# Editing a nanobody against a Brevundimonas ModE-family protein

The target is a putative ModE-family transcriptional regulator from Brevundimonas, or possibly one domain of it: MSDAPRLWFQIRIGEGRFGPGKAELLAHIRDTGSISAAARAMSMSYRRAWTLLDAVNALTGVPVVETERGGASGGGAKLTPRGEALLAAYEQLRAALDVTAASTLRDLAAMDPAGE

The starting nanobody, numbered sequentially along its chain, is: QVQLQESGGGSVQAGGSLTLSCAASGYTDKLYFSGWFRQAPGKENEGVAAISKSGSGTTYADSVKGRFTISRDNAKDTVYLRMNSLKPEDTAIYYCASSNYRLSLWGAFDYWGQGTQVTVSS

Structure prediction before any mutation:
């Protein structure tokens, strides 16, 4: 039962990779406007969140997040156009897989004797 | 926890249109992917359309491309499926589903609705 097949993927870009962890971090930053809030949503430290962002910047060669000093404490952040494009591509692939793979993974689960 | 409630199903003649709605309630802030699935009598569940929270990740099954449109209103936590040019083969129970970002997948959608019947007569 807990061994049911599931799909996990990354996009390889040069020598680096962009997978669900990096994509989710960008999505939380887009939605909350805050790297700190995104890190908390993923139960990771602020330092770890920046390590992931630095890795994504290395994939693209340009910043994927821009920050600003807001008037309220805790400045804001948002995705750059390159960050938005990268995230949109990942989300489009994920949505396509959500539609296309469902029956195939169900059939595979029905054949798995360990899942019995 | 999250609950999903479909509405908008019904009977129409071939060539007609319907719009399905899927209202989400509860702790919805992490529902990053939503989709519509359908099950016709005697057939397996199939994916129809999927959409990401921002709308940038949208896709459709080949059998419905050009006829169906998935959209969402994040202020209402509601996902829609506008179905035009309906055919008898579109007759099925339609289910909405939603999941967080870390989902791998099929069978791993965290939440499912109860389904709404769409019947298309010749």
């Amino acid at each position: 039962m807990s061994d049911a097949p599931r799909l996990w993927f990354q996009i390889r870009i040069g020598e680096g990779r962009f997978g669900p962890g990096k994509a989710e971090l960008l999505a939380h930053i887009r939605d909350t406007g805050s790297i700190s809030a995104a890190a908390r949503a993923m139960s990771m430290s602020y330092r770890r969140a920046w390590t992931l962002l630095d890795a994504v910047n290395a994939l693209t060669g340009v910043p994927v997040v821009e920050t600003e000093r807001g008037g309220a404490s805790g400045g804001g952040a948002k995705l750059t156009p390159r960050g938005e494009a990268l995230l949109a591509a990942y989300e489009q692939l994920r949505a396509a897989l959500d539609v296309t793979a469902a029956s195939t993974l169900r059939d595979l689960a029905a054949m798995d004797p360990a899942g019995e | 926890q999250v609950q999903l409630q479909e509405s908008g199903g019904g009977s129409v003649q071939a060539g007609g249109s319907l719009t399905l709605s899927c209202a989400a309630s509860g702790y919805t802030d992490k529902l990053y992917f939503s989709g519509w699935f359908r099950q016709a009598p005697g057939k397996e569940n199939e994916g129809v359309a999927a959409i990401s929270k921002s709308g940038s990740g949208t896709t459709y099954a080949d059998s419905v491309k050009g006829r169906f449109t998935i959209s969402r209103d994040n202020a209402k936590d509601t996902v829609y499926l506008r179905m035009n040019s309906l055919k008898p083969e579109d007759t099925a129970i339609y289910y909405c589903a939603s999941s967080n970002y870390r989902l791998s997948l099929w069978g791993a959608f965290d939440y499912w609705g109860q389904g709404t019947q769409v019947t298309v007569s010749s």

Every structure and every change in binding here comes from a computer model, not from measurement.

Trial 1. We begin with serine in place of the nanobody's Asp29, in CDR1, and isoleucine in place of Thr58, in CDR2. The pair is predicted to bind better. Position 29 has no lasting contact before or after. Thr58 grazes the target's Gln92 and Ala95, and isoleucine grazes only Ala95. These contacts don't explain the gain, and we carry both edits into the current lead.

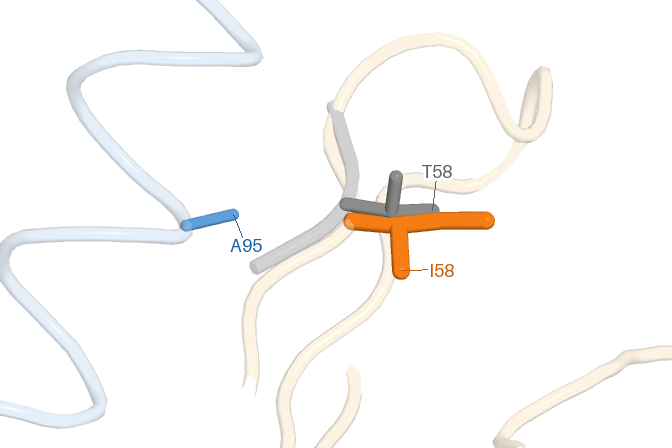
Isoleucine in place of Thr58 near the target's Ala95, with the old side chain gray, the new one orange and the target blue. Here and below, any dashes link polar atoms that lie close in one sampled model; only those that persist from model to model count as bonds in the text.

Trial 2. With serine in place of Leu103, in CDR3, predicted affinity rises. The leucine only brushes the target's Arg6 and Arg94, while serine makes no regular contact. Perhaps a small polar residue suits a spot where a greasy one finds little to cover. Ser103 joins the current lead.

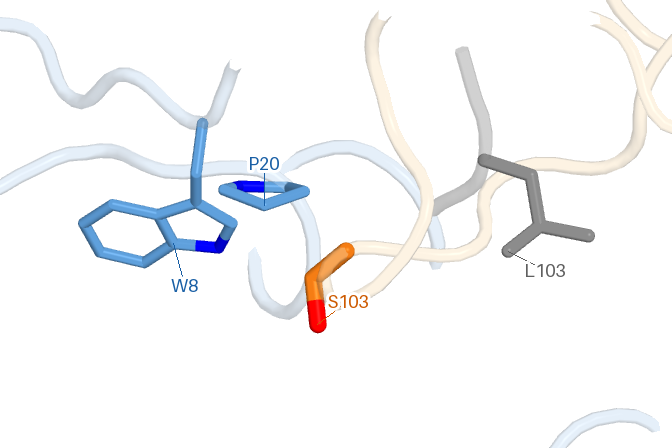
Serine in place of Leu103, with the old binder laid onto the new pose and the target's Trp8 and Pro20 drawn.

Trial 3. Next comes tryptophan in place of Ala50, in CDR2, and the predicted effect is strongly negative. Alanine rests against the target's Ala95, methyl against methyl. With tryptophan, the model cannot place the nanobody reliably, probably because so close a fit leaves no room for a double ring. We keep alanine.

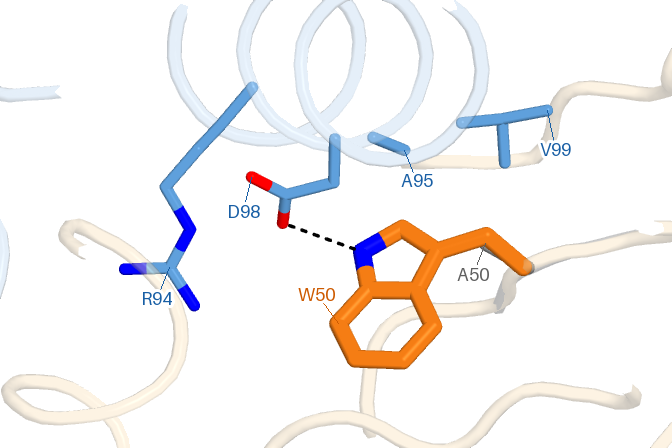
Tryptophan in place of Ala50, with the target's Arg94, Ala95, Asp98 and Val99.

Trial 4. We put lysine in place of Ser52, in CDR2, and glutamine in place of Trp106, in CDR3. This variant is predicted to bind far worse. In the current lead, Ser52 sits against the target's Glu91, and Trp106 covers its Leu7, Phe9, Leu97 and Asp98. The variant has no trustworthy arrangement on the target, so we cannot tell whether a crowded lysine, a lost ring or both are responsible. Neither edit stays.

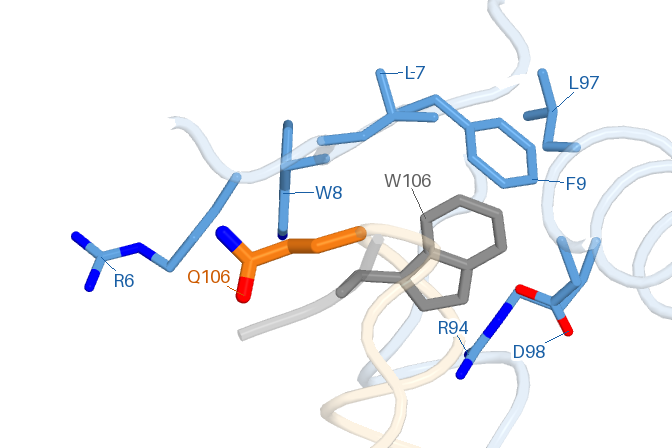
Glutamine in place of Trp106, laid onto the earlier design's pose, with the target's Leu7, Phe9, Leu97 and Asp98 among the residues drawn.

Trial 5. Arginine in place of Tyr101, in CDR3, is predicted to weaken binding greatly. The tyrosine nestles among the target's Ala23, Glu24, Ala27, Tyr90 and Glu91, and hydrogen-bonds to Glu91. Arginine might seem a natural partner for those glutamates, but the modelled complex becomes uncertain. Charge apparently cannot stand in for a ring that fits, and tyrosine remains.

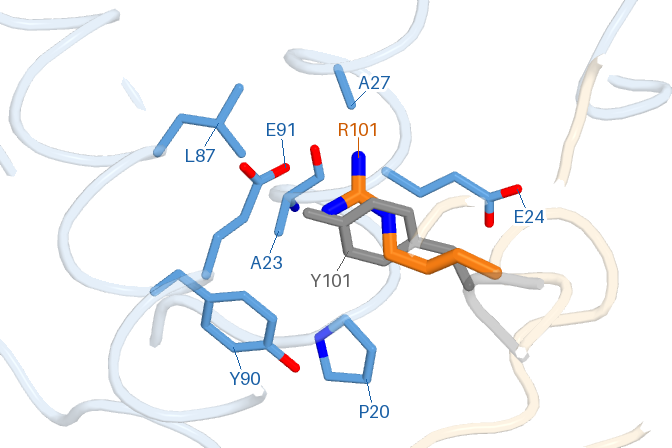
Arginine in place of Tyr101, laid onto the earlier design's pose, with the target's Ala23, Glu24, Ala27, Tyr90 and Glu91 among those drawn.

Trial 6. With leucine in place of Gly57, in CDR2, predicted affinity falls sharply. Glycine skims the target's Glu91, Gln92 and Ala95, whereas the leucine variant finds no convincing position. The loop may need glycine's small size or backbone freedom to lie along this helix. The current lead stands.

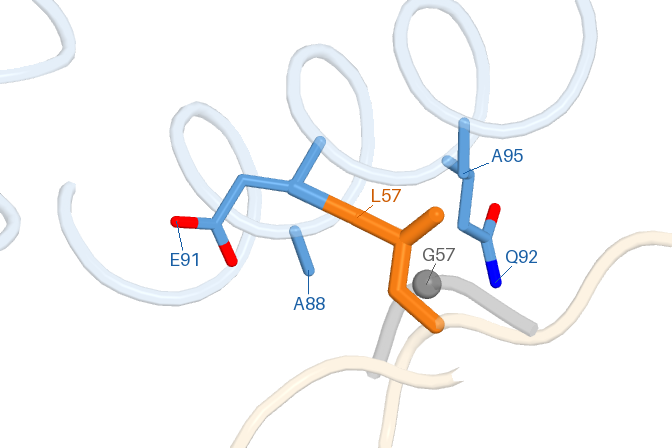
Leucine in place of Gly57, with the target's Ala88, Glu91, Gln92 and Ala95.

Trial 7. Now we try phenylalanine in place of Tyr32, in CDR1, and predicted binding is improved. Tyrosine lies against the target's Ala27, His28 and Asp31, hydrogen-bonding to the latter two. Phenylalanine gives up those bonds but stays against Ala27 and His28. Meanwhile the nanobody's Asn100 gains a hydrogen bond to the target's Glu24, and Tyr101 reaches the target's Pro20 and Leu87. Losing the hydroxyl may let CDR3 settle more closely. We carry Phe32 forward.

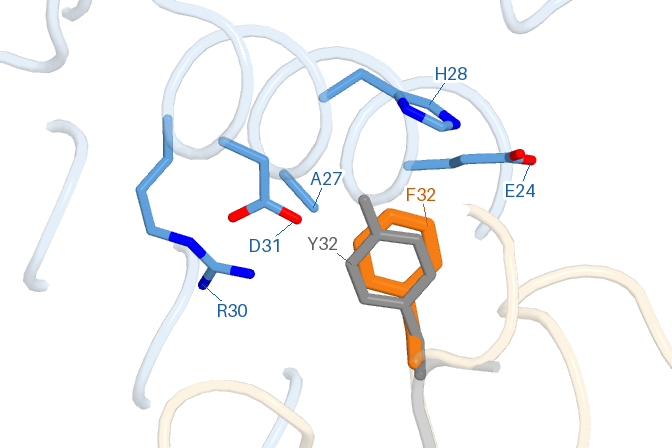
Phenylalanine in place of Tyr32, with the target's Glu24, Ala27, His28, Arg30 and Asp31.

Trial 8. For isoleucine in place of Ser54, in CDR2, together with histidine in place of Ser104, in CDR3, predicted binding is much reduced. Ser54 hydrogen-bonds to the target's Glu91. Isoleucine leans on Arg30, Leu87 and Glu91, but cannot make that bond. Ser104 rests on the target's Arg6, while histidine only grazes Leu7 and Trp8. The nanobody's Thr59 and Asn100 also lose hydrogen bonds. Either edit could be responsible, and we drop both.

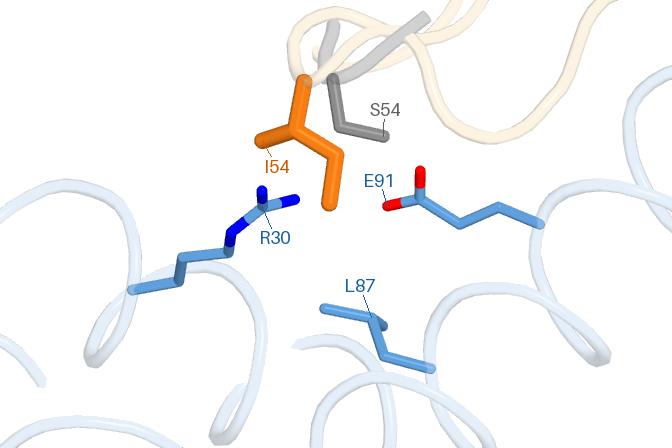
Isoleucine in place of Ser54, with the target's Arg30, Leu87 and Glu91.

Trial 9. Glycine in place of Ser56, in CDR2, is predicted to bind much worse. The serine sits against the target's Ala88 and hydrogen-bonds to Glu91, while its backbone bonds to Gln92. Glycine retains only a faint touch on Gln92, and the nanobody's Tyr101 leaves the target's Leu87. The small side chain seems to steady this loop, so serine stays.

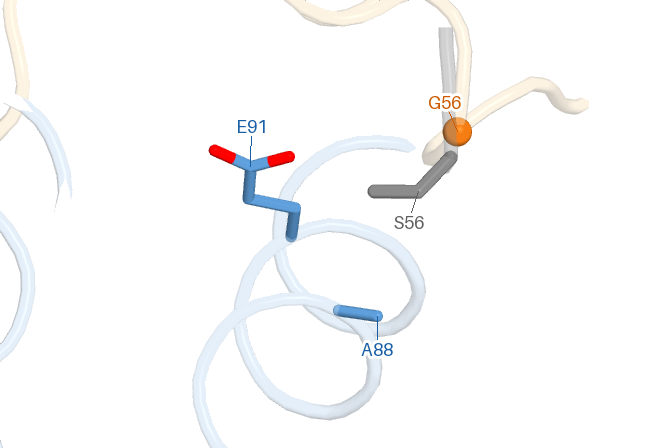
Glycine in place of Ser56, with the target's Ala88 and Glu91.

Trial 10. Within CDR1, we put asparagine in place of Tyr27 and tyrosine in place of Phe33. Predicted affinity falls steeply. Tyr27 has no consistent contact, while Phe33 lies against the target's Glu91 and Arg94. The variant cannot be positioned with confidence. The edit at the interface is the natural suspect, but this trial cannot separate the two, and we keep neither.

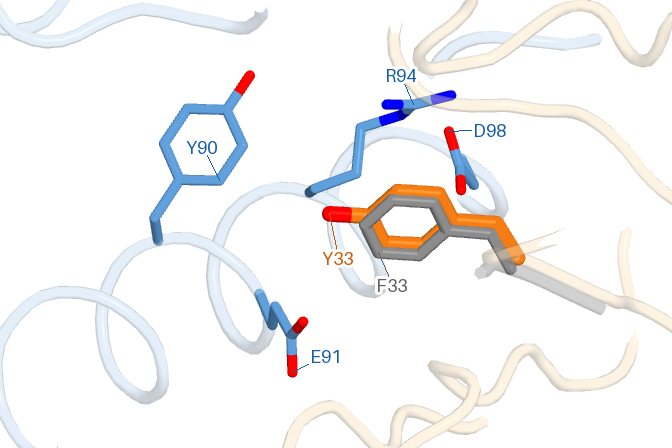
Tyrosine in place of Phe33, with the target's Tyr90, Glu91, Arg94 and Asp98.

Trial 11. With leucine in place of Phe32, the predicted effect is large and negative. The ring's contacts with the target's Ala27 and His28 give way to a glancing touch on Arg94. The nanobody's Ser54 and Trp106 gain contacts, but Asn100 loses its hydrogen bonds to the target's Glu24 and Arg94. Being hydrophobic is apparently not enough here, and the flat ring seems to matter. Phenylalanine remains.

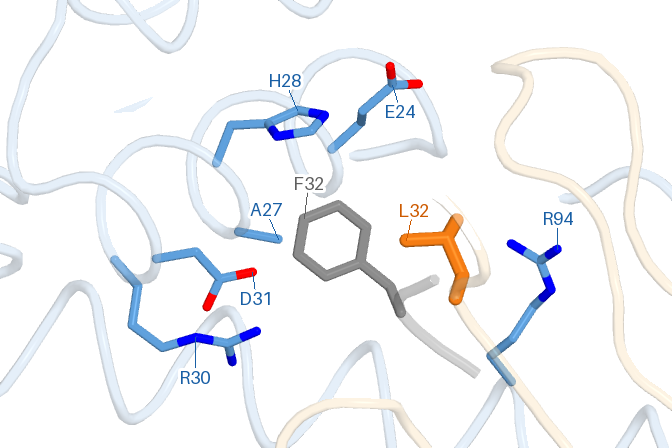
Leucine in place of Phe32, with the target's Ala27, His28 and Arg94 among the residues drawn.

Trial 12. Tyrosine in place of Thr59, in CDR2, combined with glycine in place of Trp106, is predicted to strengthen binding. Threonine touches the target's Ala96 and Val99 and hydrogen-bonds to the Ala96 backbone. Tyrosine trades that bond for broader cover of Ala95, Ala96, Val99 and Thr100, a largely nonpolar surface suited to a ring. Trp106, whose modelled position varies between designs, now lies against the target's Ala4, Ala102, Leu105 and Arg106. Glycine only skims that helix. The nanobody's own Leu105 gains contact with the target's Phe9, though Ser56 loses its bond to Glu91. We cannot divide the credit, and both edits enter the current lead.

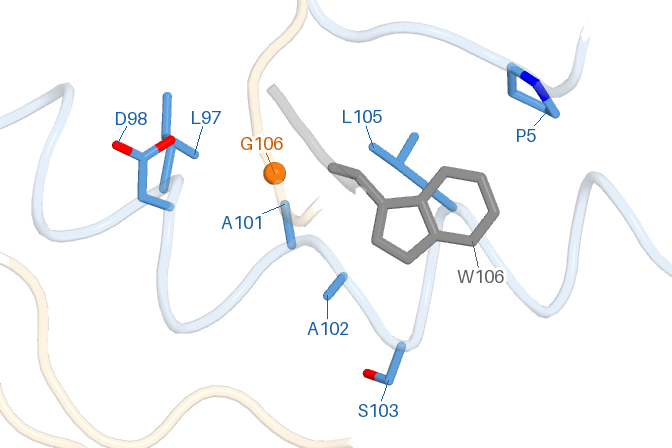
Glycine in place of Trp106, with the target's Leu97, Asp98, Ala101, Ala102 and Leu105 among those drawn.

Trial 13. Glutamine in place of Gly57 is predicted to bind worse. Where glycine hardly meets the target, glutamine presses against its Ala88, Glu91 and Gln92. But the nanobody's Ser52 and Ser54 lose their hydrogen bonds to Glu91, and Ser56 comes off Ala88. As with leucine, a side chain here seems to disturb its neighbours, so we keep glycine.

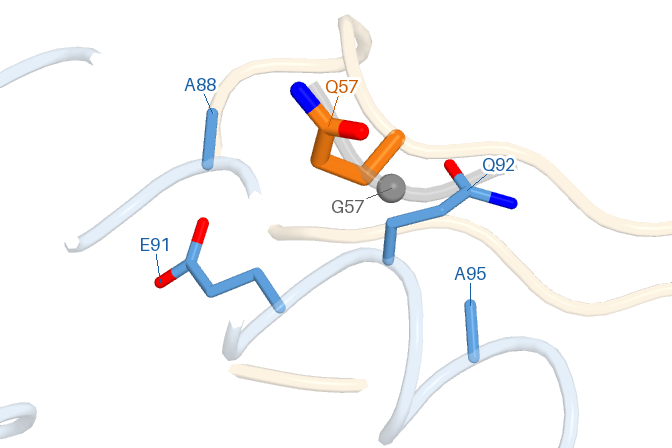
Glutamine in place of Gly57, with the target's Ala88, Glu91, Gln92 and Ala95.

Trial 14. With leucine in place of Phe33, predicted binding is greatly reduced. Phenylalanine rests on the target's Glu91 and Arg94, while leucine meets Ala95 and Asp98 instead. The nanobody's Phe32 abandons the target's Ala27 and His28 for the vacated spot, and Ala50 loses contact with the target's Ala95. This suggests that Phe33 holds the surrounding residues in register. The current lead is unchanged.

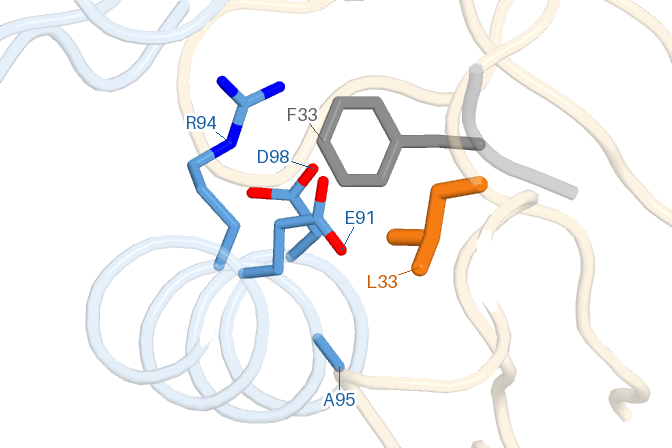
Leucine in place of Phe33, with the target's Glu91, Arg94, Ala95 and Asp98.

Trial 15. We try asparagine in place of Phe32 and aspartate in place of Ile58, and predicted affinity falls. Asparagine loses the ring's hold on the target's Ala27 and His28. Where isoleucine brushes the target's Ala95, aspartate bonds to Gln92 through its backbone. The nanobody's Ser56 regains its bond to Glu91, but Lys30 loses its hydrogen bond to the target's Ala41 backbone, and Lys53 its salt bridge to Asp31. The result fits a need for a ring at position 32, though the aspartate may contribute. Both edits are set aside.

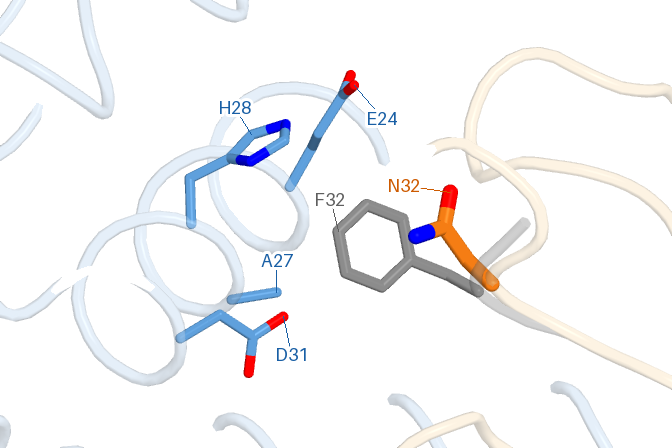
Asparagine in place of Phe32, with the target's Glu24, Ala27, His28 and Asp31.

Trial 16. Tyrosine in place of Phe33, this time alone, is predicted to weaken binding severely. The ring stays against the target's Arg94 but leaves Glu91. The nanobody's Ser56 and Asn100 lose hydrogen bonds to the target's Gln92 and Glu24, respectively, and Tyr101 slips off Leu87. The site apparently cannot accommodate even an added hydroxyl, which could by itself account for trial 10. We keep phenylalanine.

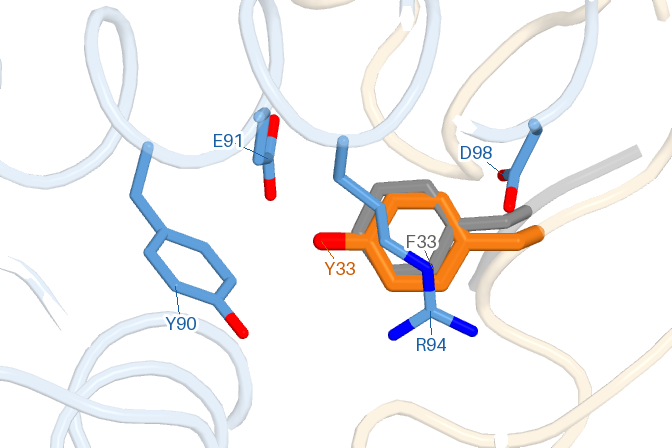
Tyrosine in place of Phe33, with the target's Tyr90, Glu91, Arg94 and Asp98.

The best design overall comes from trial 12 and carries Ser29, Phe32, Ile58, Tyr59, Ser103 and Gly106. It is predicted to bind far better than the starting nanobody, with a confidently modelled interface: QVQLQESGGGSVQAGGSLTLSCAASGYTSKLFFSGWFRQAPGKENEGVAAISKSGSGIYYADSVKGRFTISRDNAKDTVYLRMNSLKPEDTAIYYCASSNYRSSLGGAFDYWGQGTQVTVSS

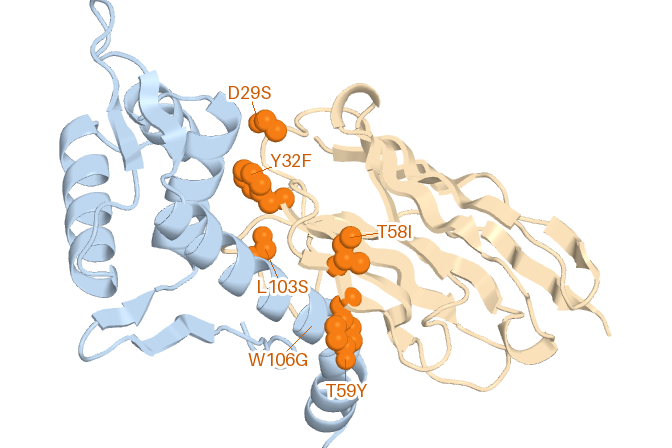
The whole final complex, with the target pale blue, the nanobody pale orange and side chains that differ from the start as orange spheres.

So what does this target want? The predictions favor aromatic rings against its helices: the nanobody's Phe32 on the target's Ala27 and His28, Phe33 on Glu91 and Arg94, and Tyr101 reaching from Ala23 across to Tyr90 and Glu91. Tyrosine at 59, over the target's Ala95 to Thr100, is favored together with glycine at 106, but neither is tested alone.

Where CDR2 hugs the target's helix, the predictions favor small residues: Ala50, Ser56 and Gly57. The nanobody's Ser52 and Ser54 hydrogen-bond to the target's Glu91 and seem worth keeping, though they are only edited in pairs with other positions. Away from close contact, serine is preferred to leucine at 103.

Positions never edited complete the modelled interface. The nanobody's Lys53, Arg102 and Glu44 form salt bridges with the target's Asp31, Glu24 and Arg106, respectively. Its Ser99 and Asn100 hydrogen-bond to the target's Arg94, and its Leu105 lies against the target's Leu7, Phe9 and Leu97.

The predictions argue against bulk at 50 or 57, glycine at 56, leucine or tyrosine at 32 or 33, and arginine at 101. Above all, they favor side chains that fit without costing their neighbours a hold on the target.